# Reshaping a Minibinder Interface on a Malectin Domain-Containing Protein

The target was the malectin domain-containing protein from *Aurantimonas coralicida*.

Target sequence: MSDCPKPVKIPFEWTEGNTLPDVGFVLPGGQAVSAFTITLRLDRPDDTVVVKTAIDLGGSLGKFVWAAADLIAGENQRAQMTLDDGSGGIQTLETMLIDVRGKV

Starting binder, a 94-residue minibinder: QKLPKRVRLGMIFNPDKGNPNKSYIIQASIELPLSKKGARKAAKKAKKKMLDFAKREYKDELSKKQIKEVEKELEKNLDNFAKLIEIFVDDYLQ

In silico complex, binder last:
């Protein structure tokens, strides 16, 4: 039994300790960000978890903003975005693998 | 200008309404335009990059028909991407 999900590898874009770039997104079908609690879970190399809550930009538009302490250097960190409608409707996107570059 | 030159944009795509756990995020990094006047052009570039991303990363997950659906959904959201880029320009570049 080996039917594993295929995570999406995201190339190096973030650097440890940085707060940029932001991650912006659009919900499908005209859905409002305000109708959900939208989170991004990041499993970090030190076995800790960071959960970011999306910022509502109006309508179907949202973003995640990193705090300086959120990003720790390491490859293949698992990240998952979740949409929760507050009524038991929970939707989790396919796992992403992100790389965070160390500062030199 | 001192701000980030790039942002990451995403669009959620649900190819199978009967399977809520089959949701994909389609992504691209783009350079921010110098002003809001450039937001529409940047959104069109993002659409192209996102479509290329879906074709590359989800080729074993999404059919050719579903990739055409991705393209249609990206086109429907072109105005939303432009608005999102305008917001980033206001926040970062002024």
């Amino acid at each position: 039994m080996s039917d594993c999900p295929k995570p999406v590898k995201i190339p190096f874009e973030w650097t440890e300790g940085n707060t940029l770039p932001d991650v912006g997104f659009v919900l499908p079908g005209g859905q409002a960000v305000s109708a959900f609690t939208i989170t991004l879970r990041l499993d970090r190399p030190d076995d800790t978890v960071v959960v970011k809550t999306a910022i509502d930009l109006g309508g179907s538009l949202g973003k995640f903003v990193w705090a300086a302490a959120d990003l720790i250097a390491g490859e293949n960190q698992r990240a998952q975005m979740t949409l929760d409608d507050g009524s038991g409707g929970i939707q989790t996107l396919e796992t992403m693998l992100i790389d965070v570059r160390g500062k030199v | 200008q001192k701000l980030p030159k790039r942002v990451r944009l995403g669009m959620i795509f649900n190819p199978d309404k009967g399977n809520p756990n089959k949701s994909y995020i389609i992504q691209a990094s783009i350079e921010l335009p110098l002003s809001k006047k450039g937001a529409r052009k940047a959104a069109k570039k993002a659409k192209k990059k996102m479509l290329d991303f879906a074709k590359r990363e989800y080729k074993d997950e999404l059919s050719k028909k579903q990739i055409k659906e991705v393209e249609k959904e990206l086109e429907k959201n072109l105005d939303n991407f432009a608005k999102l880029i305008e917001i980033f320009v206001d926040d970062y570049l002024q």

Every structure and every binding outcome described here was generated by a structure prediction model; none was measured in a laboratory.

## Arginine 8 to glutamine

Arg8 sat in the binder's first strand. Its side chain formed a salt bridge with target Glu13 and lay against target Trp14, while its backbone hydrogen-bonded with the backbones of target Asp22 and Gly24. The variant replaced this long, positively charged residue with glutamine, which is shorter and uncharged but still polar.

The predicted effect of arginine 8 to glutamine on binding was positive, and Gln8 became part of the baseline.

The salt bridge disappeared, but both backbone partners were kept. Gln8 still lay against Trp14 and now also met target Phe12 and Val23. Elsewhere, binder Gln27 came to rest on target Ile10, and the side chain of binder Glu73 hydrogen-bonded to the backbone of target Gly29. A likely reason is that an uncharged side chain was better suited to these largely apolar neighbors, even at the price of a charge pair.

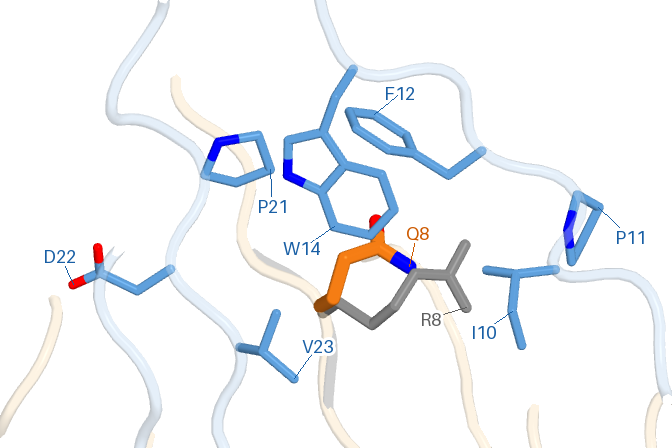
Arginine 8 to glutamine, with the old side chain in gray, the new one in orange, and target residues Ile10, Pro11, Phe12, Trp14, Pro21, Asp22 and Val23 in blue. Dashes in these pictures mark polar contacts in a single prediction; the description keeps to bonds found in a majority of the models.

## Proline 20 to leucine

Pro20 lay in the loop joining the binder's first two strands, where it made only slight contact with target Gln91. The substitution put a larger, more flexible apolar side chain at this edge of the interface.

Our calculations indicated that proline 20 to leucine was neutral toward complex formation with the target. The baseline therefore kept Pro20.

Leu20 settled on no target residue. Two contacts elsewhere also vanished: the hydrogen bond from Glu73 to the Gly29 backbone, and the packing of binder Asn77 on target Val26. The contacts alone would suggest a loss, so they do not explain the unchanged prediction; perhaps none of them contributed much.

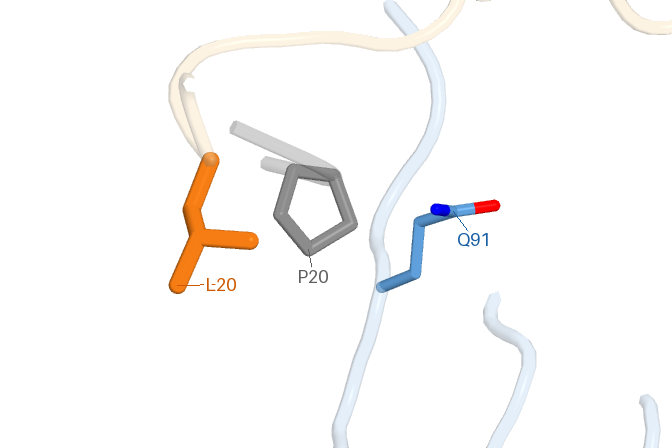
Proline 20 to leucine, shown with target residue Gln91.

## Arginine 6 to histidine and phenylalanine 53 to tryptophan

This variant carried two substitutions. Arg6, in the first strand, lightly touched target Phe12 and Pro21. Phe53, in the binder's first helix, placed its aromatic ring against target Val8. Histidine shortened the first side chain, and tryptophan enlarged the second.

The interface of the double variant was likely worse than that of the baseline, so neither substitution was kept.

His6 retained only a slight contact with Pro21. Trp53 still packed on Val8, but binder Phe88, in the second helix, lost its contact with target Lys63. The bulkier ring at position 53 may have been harder to accommodate, but the two changes were made together and their effects cannot be separated.

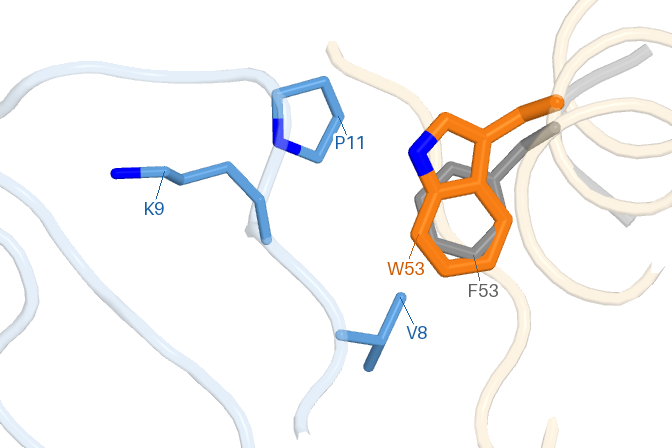
Phenylalanine 53 to tryptophan, shown with target residues Val8, Lys9 and Pro11.

## Tyrosine 24 to histidine and tyrosine 58 to lysine

Here two tyrosines were replaced. Tyr24, in the binder's second strand, packed against target Glu94. Tyr58, in a loop following the first helix, packed against target Val8. Histidine offered a smaller ring at position 24, and lysine brought a positive charge to position 58.

In this double variant, predicted recognition of the target was improved over the baseline, and both His24 and Lys58 were carried forward.

His24 touched Glu94 only lightly, whereas Lys58 formed a salt bridge with that same residue. Binder Leu9 now packed on target Gly24, and the backbone of binder Ile25 hydrogen-bonded to Glu94. Some contacts were lost: the backbone pairing of Ile12 with target Val26, the hydrogen bond from Ser23 to target Gln91, and the packing of Glu57 on Val8. The attraction between lysine and glutamate is the plainest candidate for the gain, although the variant does not isolate it from the change at position 24.

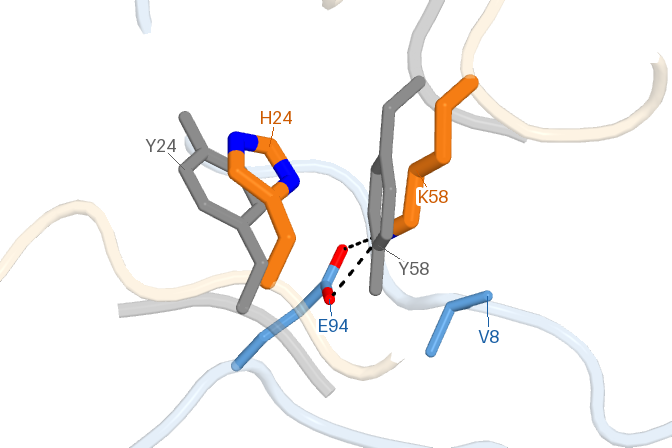
Tyrosine 58 to lysine and tyrosine 24 to histidine, shown with target residues Val8 and Glu94.

## Tyrosine 92 to leucine

Tyr92 stood near the end of the binder's second helix, packing on target Leu20 and Asp22 and hydrogen-bonding to Asp22. Leucine kept the apolar character but removed both the ring and the hydroxyl group.

At the end of the helix, tyrosine 92 to leucine in the binder was predicted to leave binding to the target as it was. Tyr92 stayed in the baseline.

Leu92 had no lasting contact with the target, so the packing and the hydrogen bond were both gone. That the prediction held steady suggests that these contacts added little, though nothing in the new interface shows why.

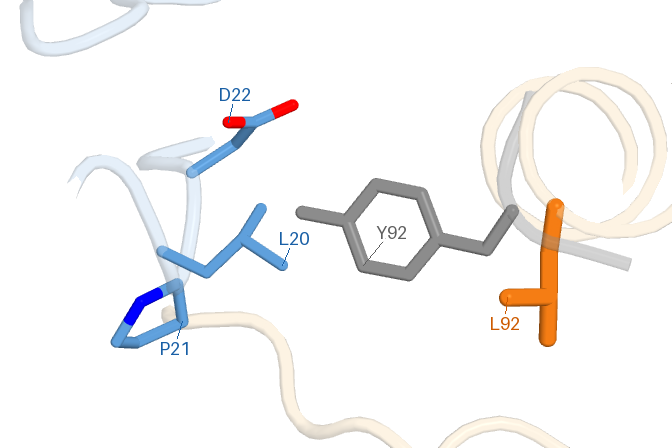
Tyrosine 92 to leucine, shown with target residues Leu20, Pro21 and Asp22.

## Isoleucine 12 to leucine and serine 29 to leucine

Ile12, in the first strand, packed on target Pro28 and Leu93. Ser29, in the second strand, made slight contact with target Phe12. One substitution exchanged two apolar side chains of equal size but different shape; the other replaced a small polar side chain with a larger apolar one.

Were this pair adopted, the target was expected to be held much more weakly. The baseline retained Ile12 and Ser29.

Leu12 kept Pro28 and Leu93 and added target Leu83, while Leu29 packed on Phe12. Asn77 also gained packing on Val26, and only the contact between Gln8 and Phe12 was lost. The contacts mostly increased, so they do not account for the large predicted decline, and the share of each substitution remains unknown.

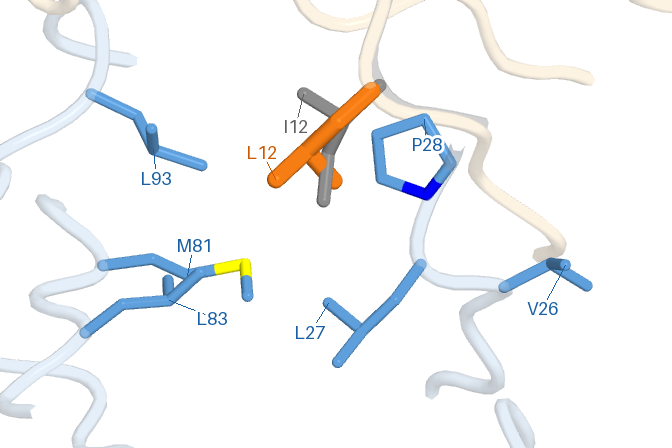
Isoleucine 12 to leucine, shown with target residues Val26, Leu27, Pro28, Met81, Leu83 and Leu93.

## Serine 23 to histidine

Ser23 lay in the loop just before the second strand, lightly touching target Gln91, Leu93 and Glu94. Histidine introduced a ring in place of a very small polar side chain.

The predicted effect of serine 23 to histidine on binding was neutral, and Ser23 remained.

His23 packed on Leu93. The larger side chain reached more firmly onto the target, but a polar ring against an apolar leucine may have offered little net benefit.

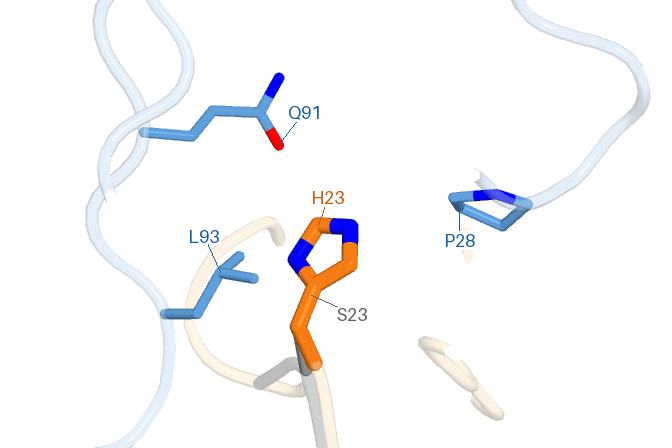
Serine 23 to histidine, shown with target residues Pro28, Gln91 and Leu93.

## Lysine 58 to asparagine and asparagine 77 to threonine

Lys58 held the salt bridge to target Glu94. Asn77, in the second helix, only grazed target Val26. The variant gave position 58 a short, neutral side chain and position 77 a slightly more apolar one.

Our calculations indicated that the two substitutions together strongly disfavored complex formation with the target. Neither entered the baseline.

Asn58 kept only a slight contact with Glu94, and the salt bridge was lost. Several other changes looked favorable: Thr77 packed on Val26, Ser23 hydrogen-bonded to Gln91, His24 packed on and hydrogen-bonded to Glu94, and binder Glu61 no longer crowded Glu94 with a like charge. Gln8, however, lost Phe12. The missing charge pair is a reasonable suspect, but the pairing of edits leaves this unproven.

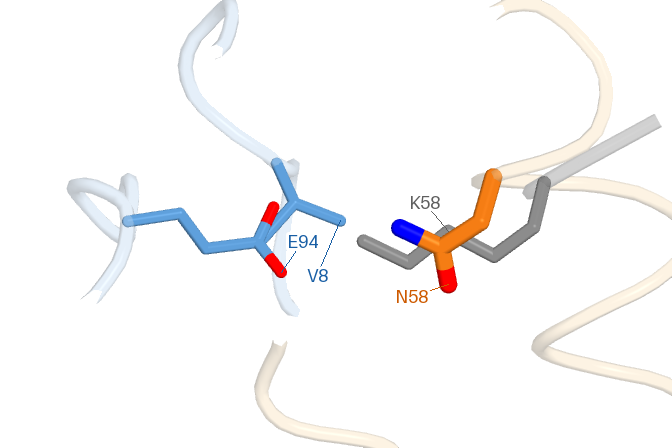
Lysine 58 to asparagine, shown with target residues Val8 and Glu94.

## Glycine 10 to leucine

Gly10, in the middle of the first strand, met the target through its backbone alone, pairing with the backbones of target Gly24 and Val26. Leucine added a sizeable apolar side chain where there had been none.

The interface with glycine 10 to leucine was likely better than that of the baseline, and Leu10 was carried forward.

Both backbone partners were preserved. The new side chain packed on target Val23, Phe25 and Met96, and Gln27 gained contact with target Pro11, while Tyr92 lost its packing on Asp22. The likely reason is that leucine covered an apolar patch that glycine had left without a side-chain partner.

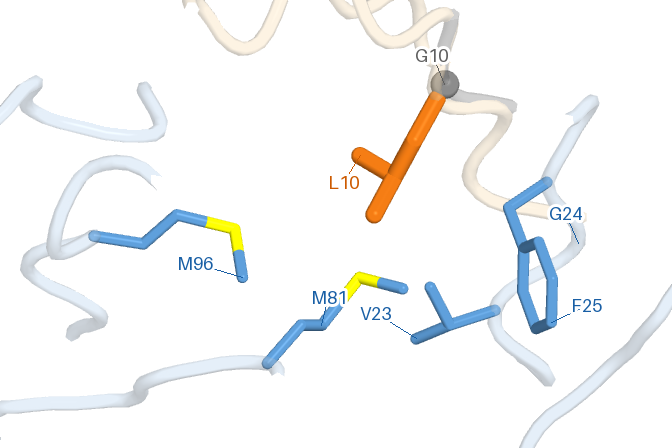
Glycine 10 to leucine, shown with target residues Val23, Gly24, Phe25, Met81 and Met96.

## Glutamine 27 to histidine

Gln27, in the second strand, packed on target Ile10 and Pro11. Histidine exchanged its flexible polar chain for a polar ring.

In the glutamine 27 to histidine variant, predicted recognition of the target was equal to that of the baseline, which kept Gln27.

His27 packed on the same two residues. Around it, binder Pro4 gained contact with target Leu20 and Pro21, and Ile12 regained backbone pairing with Val26. Against this, Gln8 lost its backbone bond with Asp22 and its packing on Val23, and Phe88 lost Lys63. With the local contacts unchanged, gains and losses elsewhere may simply have balanced.

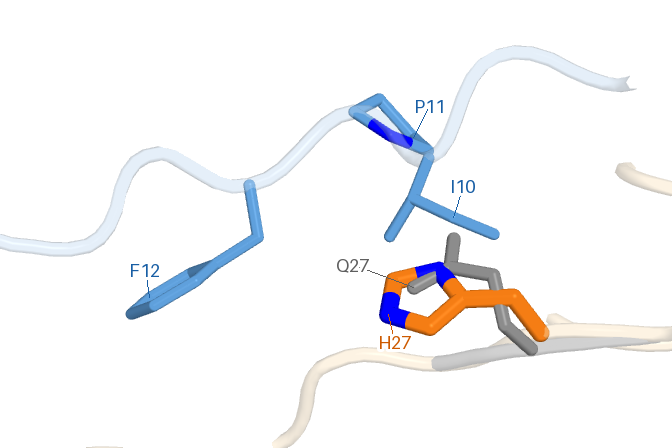
Glutamine 27 to histidine, shown with target residues Ile10, Pro11 and Phe12.

## Glutamine 8 to tryptophan and phenylalanine 53 to methionine

Gln8 packed on target Phe12, Trp14 and Val23 and paired through its backbone with Asp22 and Gly24. Phe53 packed on target Val8. This variant placed a large aromatic side chain at position 8 and a flexible, non-aromatic one at position 53.

On strand 1 and helix 1, these two substitutions in the binder were predicted to weaken binding to the target greatly. The baseline was unchanged.

Trp8 packed on Ile10, Trp14, Val23 and Met96, but lost Phe12 and the backbone bond with Asp22. Met53 touched Val8 only slightly, and Phe88 lost Lys63. Binder Gln1 gained packing on target Asn18 and hydrogen bonds to Thr19, including its backbone. Tryptophan's bulk may have disturbed the strand pairing, but the weaker contact at position 53 could equally have mattered.

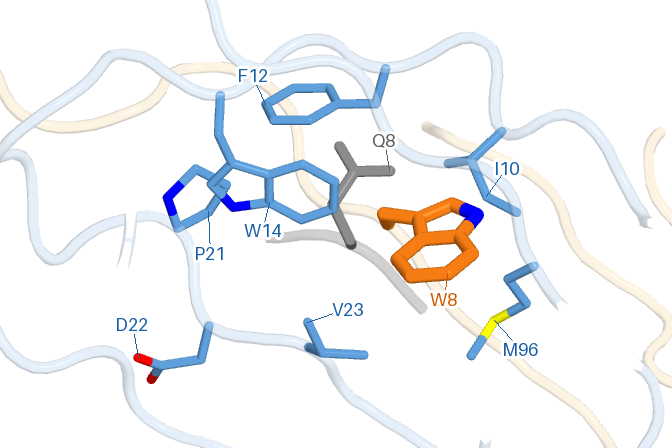
Glutamine 8 to tryptophan, shown with target residues Ile10, Phe12, Trp14, Pro21, Asp22, Val23 and Met96.

## Glutamine 8 to arginine

This variant returned the starting residue to position 8, now with Leu10, His24 and Lys58 present. Gln8 again began with packing on Phe12, Trp14 and Val23 and backbone bonds to Asp22 and Gly24.

Should glutamine 8 to arginine be adopted, the target was expected to be held more weakly. Gln8 stayed.

Arg8 recovered the salt bridge with Glu13, hydrogen-bonded through its side chain to the Pro11 backbone, and packed on Ile10, Glu13, Trp14 and Val23 with the strand pairing intact. It lost Phe12; Gln27 lost Pro11, and Tyr92 regained Asp22. More contacts did not mean a better prediction. As before, a full charge may have been poorly suited to these largely apolar surroundings.

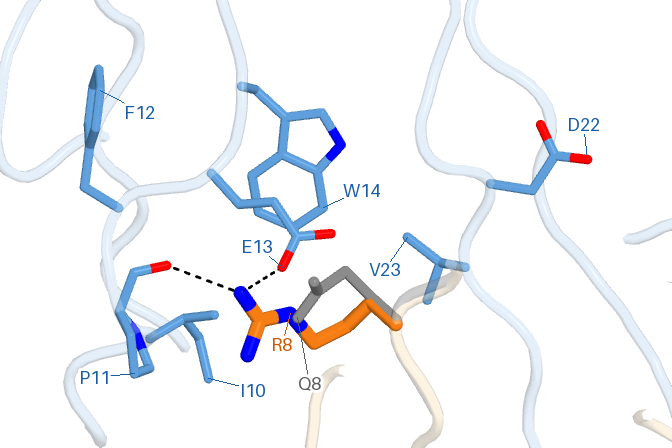
Glutamine 8 to arginine, shown with target residues Ile10, Pro11, Phe12, Glu13, Trp14, Asp22 and Val23.

## Asparagine 21 to alanine

Asn21, in the loop between the first two strands, had no lasting contact with the target. Alanine trimmed it to a small apolar side chain.

The predicted effect of asparagine 21 to alanine on binding was neutral, and the baseline kept Asn21.

Ala21 also stayed clear of the target. The one change was at Tyr92, which again packed on Asp22. A side chain that does not meet the target would be expected to have little direct influence.

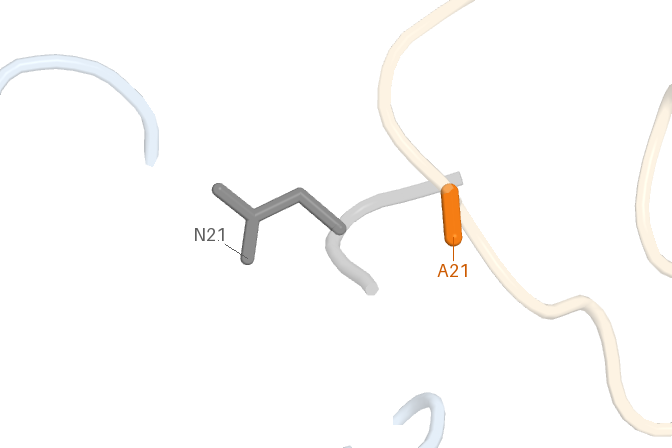
Asparagine 21 to alanine, with the old binder laid onto the new pose and no target residue close enough to be drawn.

## Leucine 84 to tryptophan

Leu84, on the second helix, packed on target Gly24, Phe25 and Leu61. Tryptophan kept the position largely apolar but made it much bulkier.

Our calculations indicated that leucine 84 to tryptophan disfavored complex formation with the target, and Leu84 was retained.

Trp84 still packed on Gly24 and Leu61 but lost Phe25, while Pro4 gained contact with Leu20. The larger ring system probably fitted less well into a space that leucine had filled.

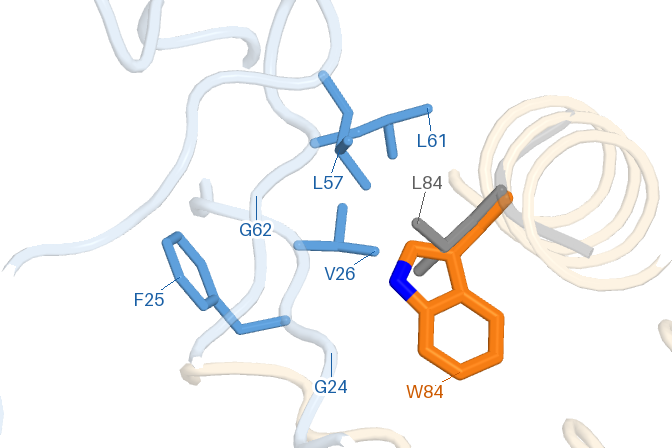
Leucine 84 to tryptophan, shown with target residues Gly24, Phe25, Val26, Leu57, Leu61 and Gly62.

## Asparagine 77 to histidine

Asn77, on the second helix, made slight contact with target Val26. Histidine provided a larger, still polar side chain.

The interface with asparagine 77 to histidine was likely equal to that of the baseline, so Asn77 remained.

His77 packed on Val26. A polar ring against an apolar valine may have had little to offer, which would explain why the closer contact brought no predicted gain.

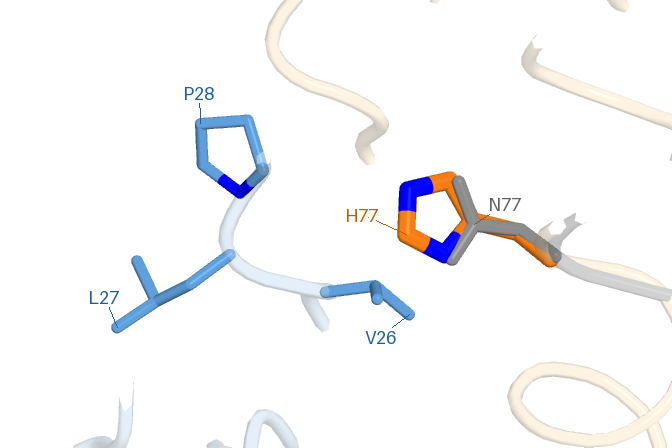
Asparagine 77 to histidine, shown with target residues Val26, Leu27 and Pro28.

## Phenylalanine 53 to lysine

Phe53 packed its ring on target Val8. Lysine replaced it with a flexible, positively charged side chain, this time with no other substitution.

In the phenylalanine 53 to lysine variant, predicted recognition of the target was far poorer than in the baseline. Phe53 was kept.

Lys53 lost Val8 and only brushed target Pro11. Gln8 gained Ile10 but lost Phe12, and Gln27 lost Pro11. Ile12 regained backbone pairing with Val26, and Ser23 its hydrogen bond to Gln91, without rescuing the prediction. The likely reason is that a charged chain could not replace an apolar ring beside valine.

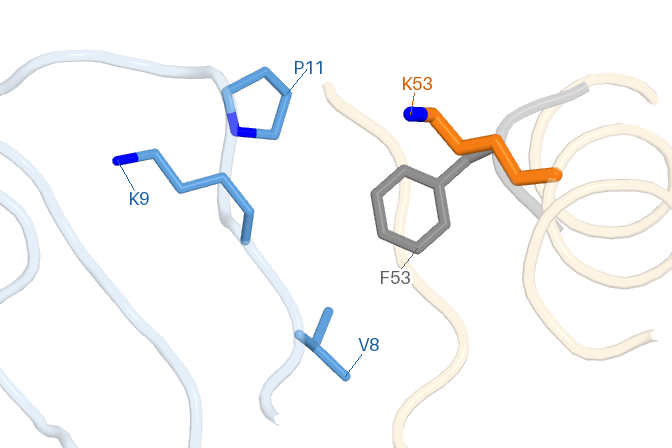
Phenylalanine 53 to lysine, shown with target residues Val8, Lys9 and Pro11.

## Lysine 5 to phenylalanine

Lys5, in the loop before the first strand, packed on target Leu20. Phenylalanine exchanged its charged chain for an apolar ring.

Near the binder's start, lysine 5 to phenylalanine was predicted to leave binding to the target as it was, and Lys5 was kept.

Phe5 packed on the same leucine, with no other contact changed. One contact had replaced another of the same kind, which fits the unchanged prediction.

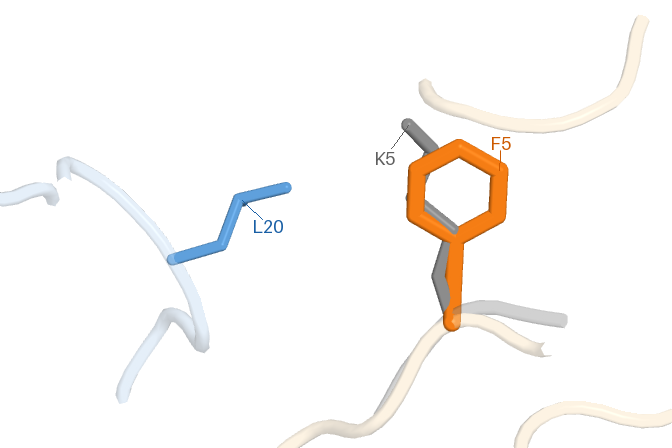
Lysine 5 to phenylalanine, shown with target residue Leu20.

## The best design

The best design differed from the start by four substitutions: arginine 8 to glutamine, glycine 10 to leucine, tyrosine 24 to histidine and tyrosine 58 to lysine. It was predicted to bind far better than the starting design, and its modelled interface was confident.

Best binder sequence: QKLPKRVQLLMIFNPDKGNPNKSHIIQASIELPLSKKGARKAAKKAKKKMLDFAKREKKDELSKKQIKEVEKELEKNLDNFAKLIEIFVDDYLQ

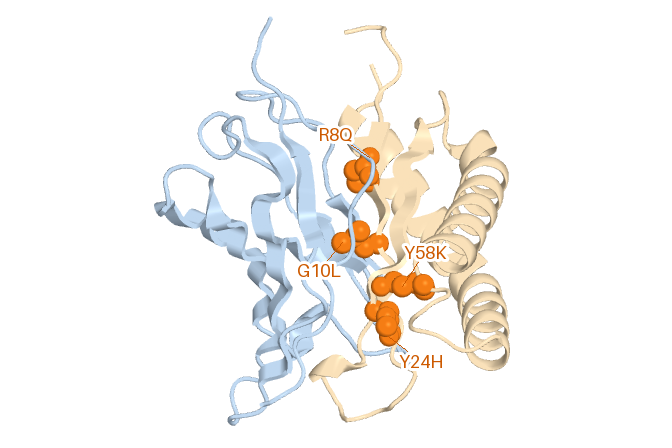
The whole final complex, with the target in pale blue, the binder in pale orange, and the side chains that differ from the start as orange spheres.

## What this target wants from a binder

The predictions favor a first strand that pairs with the backbone of target Asp22, Gly24 and Val26 while presenting well-chosen side chains. Position 8 favored uncharged, polar glutamine; arginine was worse even with its salt bridge, and tryptophan appeared only in a poor double variant. Position 10 favored leucine, which reached Val23, Phe25 and Met96. Isoleucine 12 is best left alone, though its replacement was tested only alongside another change.

On the helices, position 53 favored phenylalanine against Val8. Lysine there was strongly unfavorable by itself, while tryptophan and methionine failed only in combination. Position 84 favored leucine over bulkier tryptophan. A positive charge at position 58, facing Glu94, looks useful, but both tests there included a second edit. Ile87, Phe88 and Asp91, which met Leu57, an area around Asp22 and Gly24, and Lys63 respectively, were never varied, so their importance is only suggested by the model.

Positions 5, 20, 21, 23, 27 and 92 tolerated the single changes tried, as did position 77 with histidine. The predictions advise against placing a charge where an apolar ring meets Val8, against oversized side chains in filled spaces, and against judging a substitution by its number of contacts alone.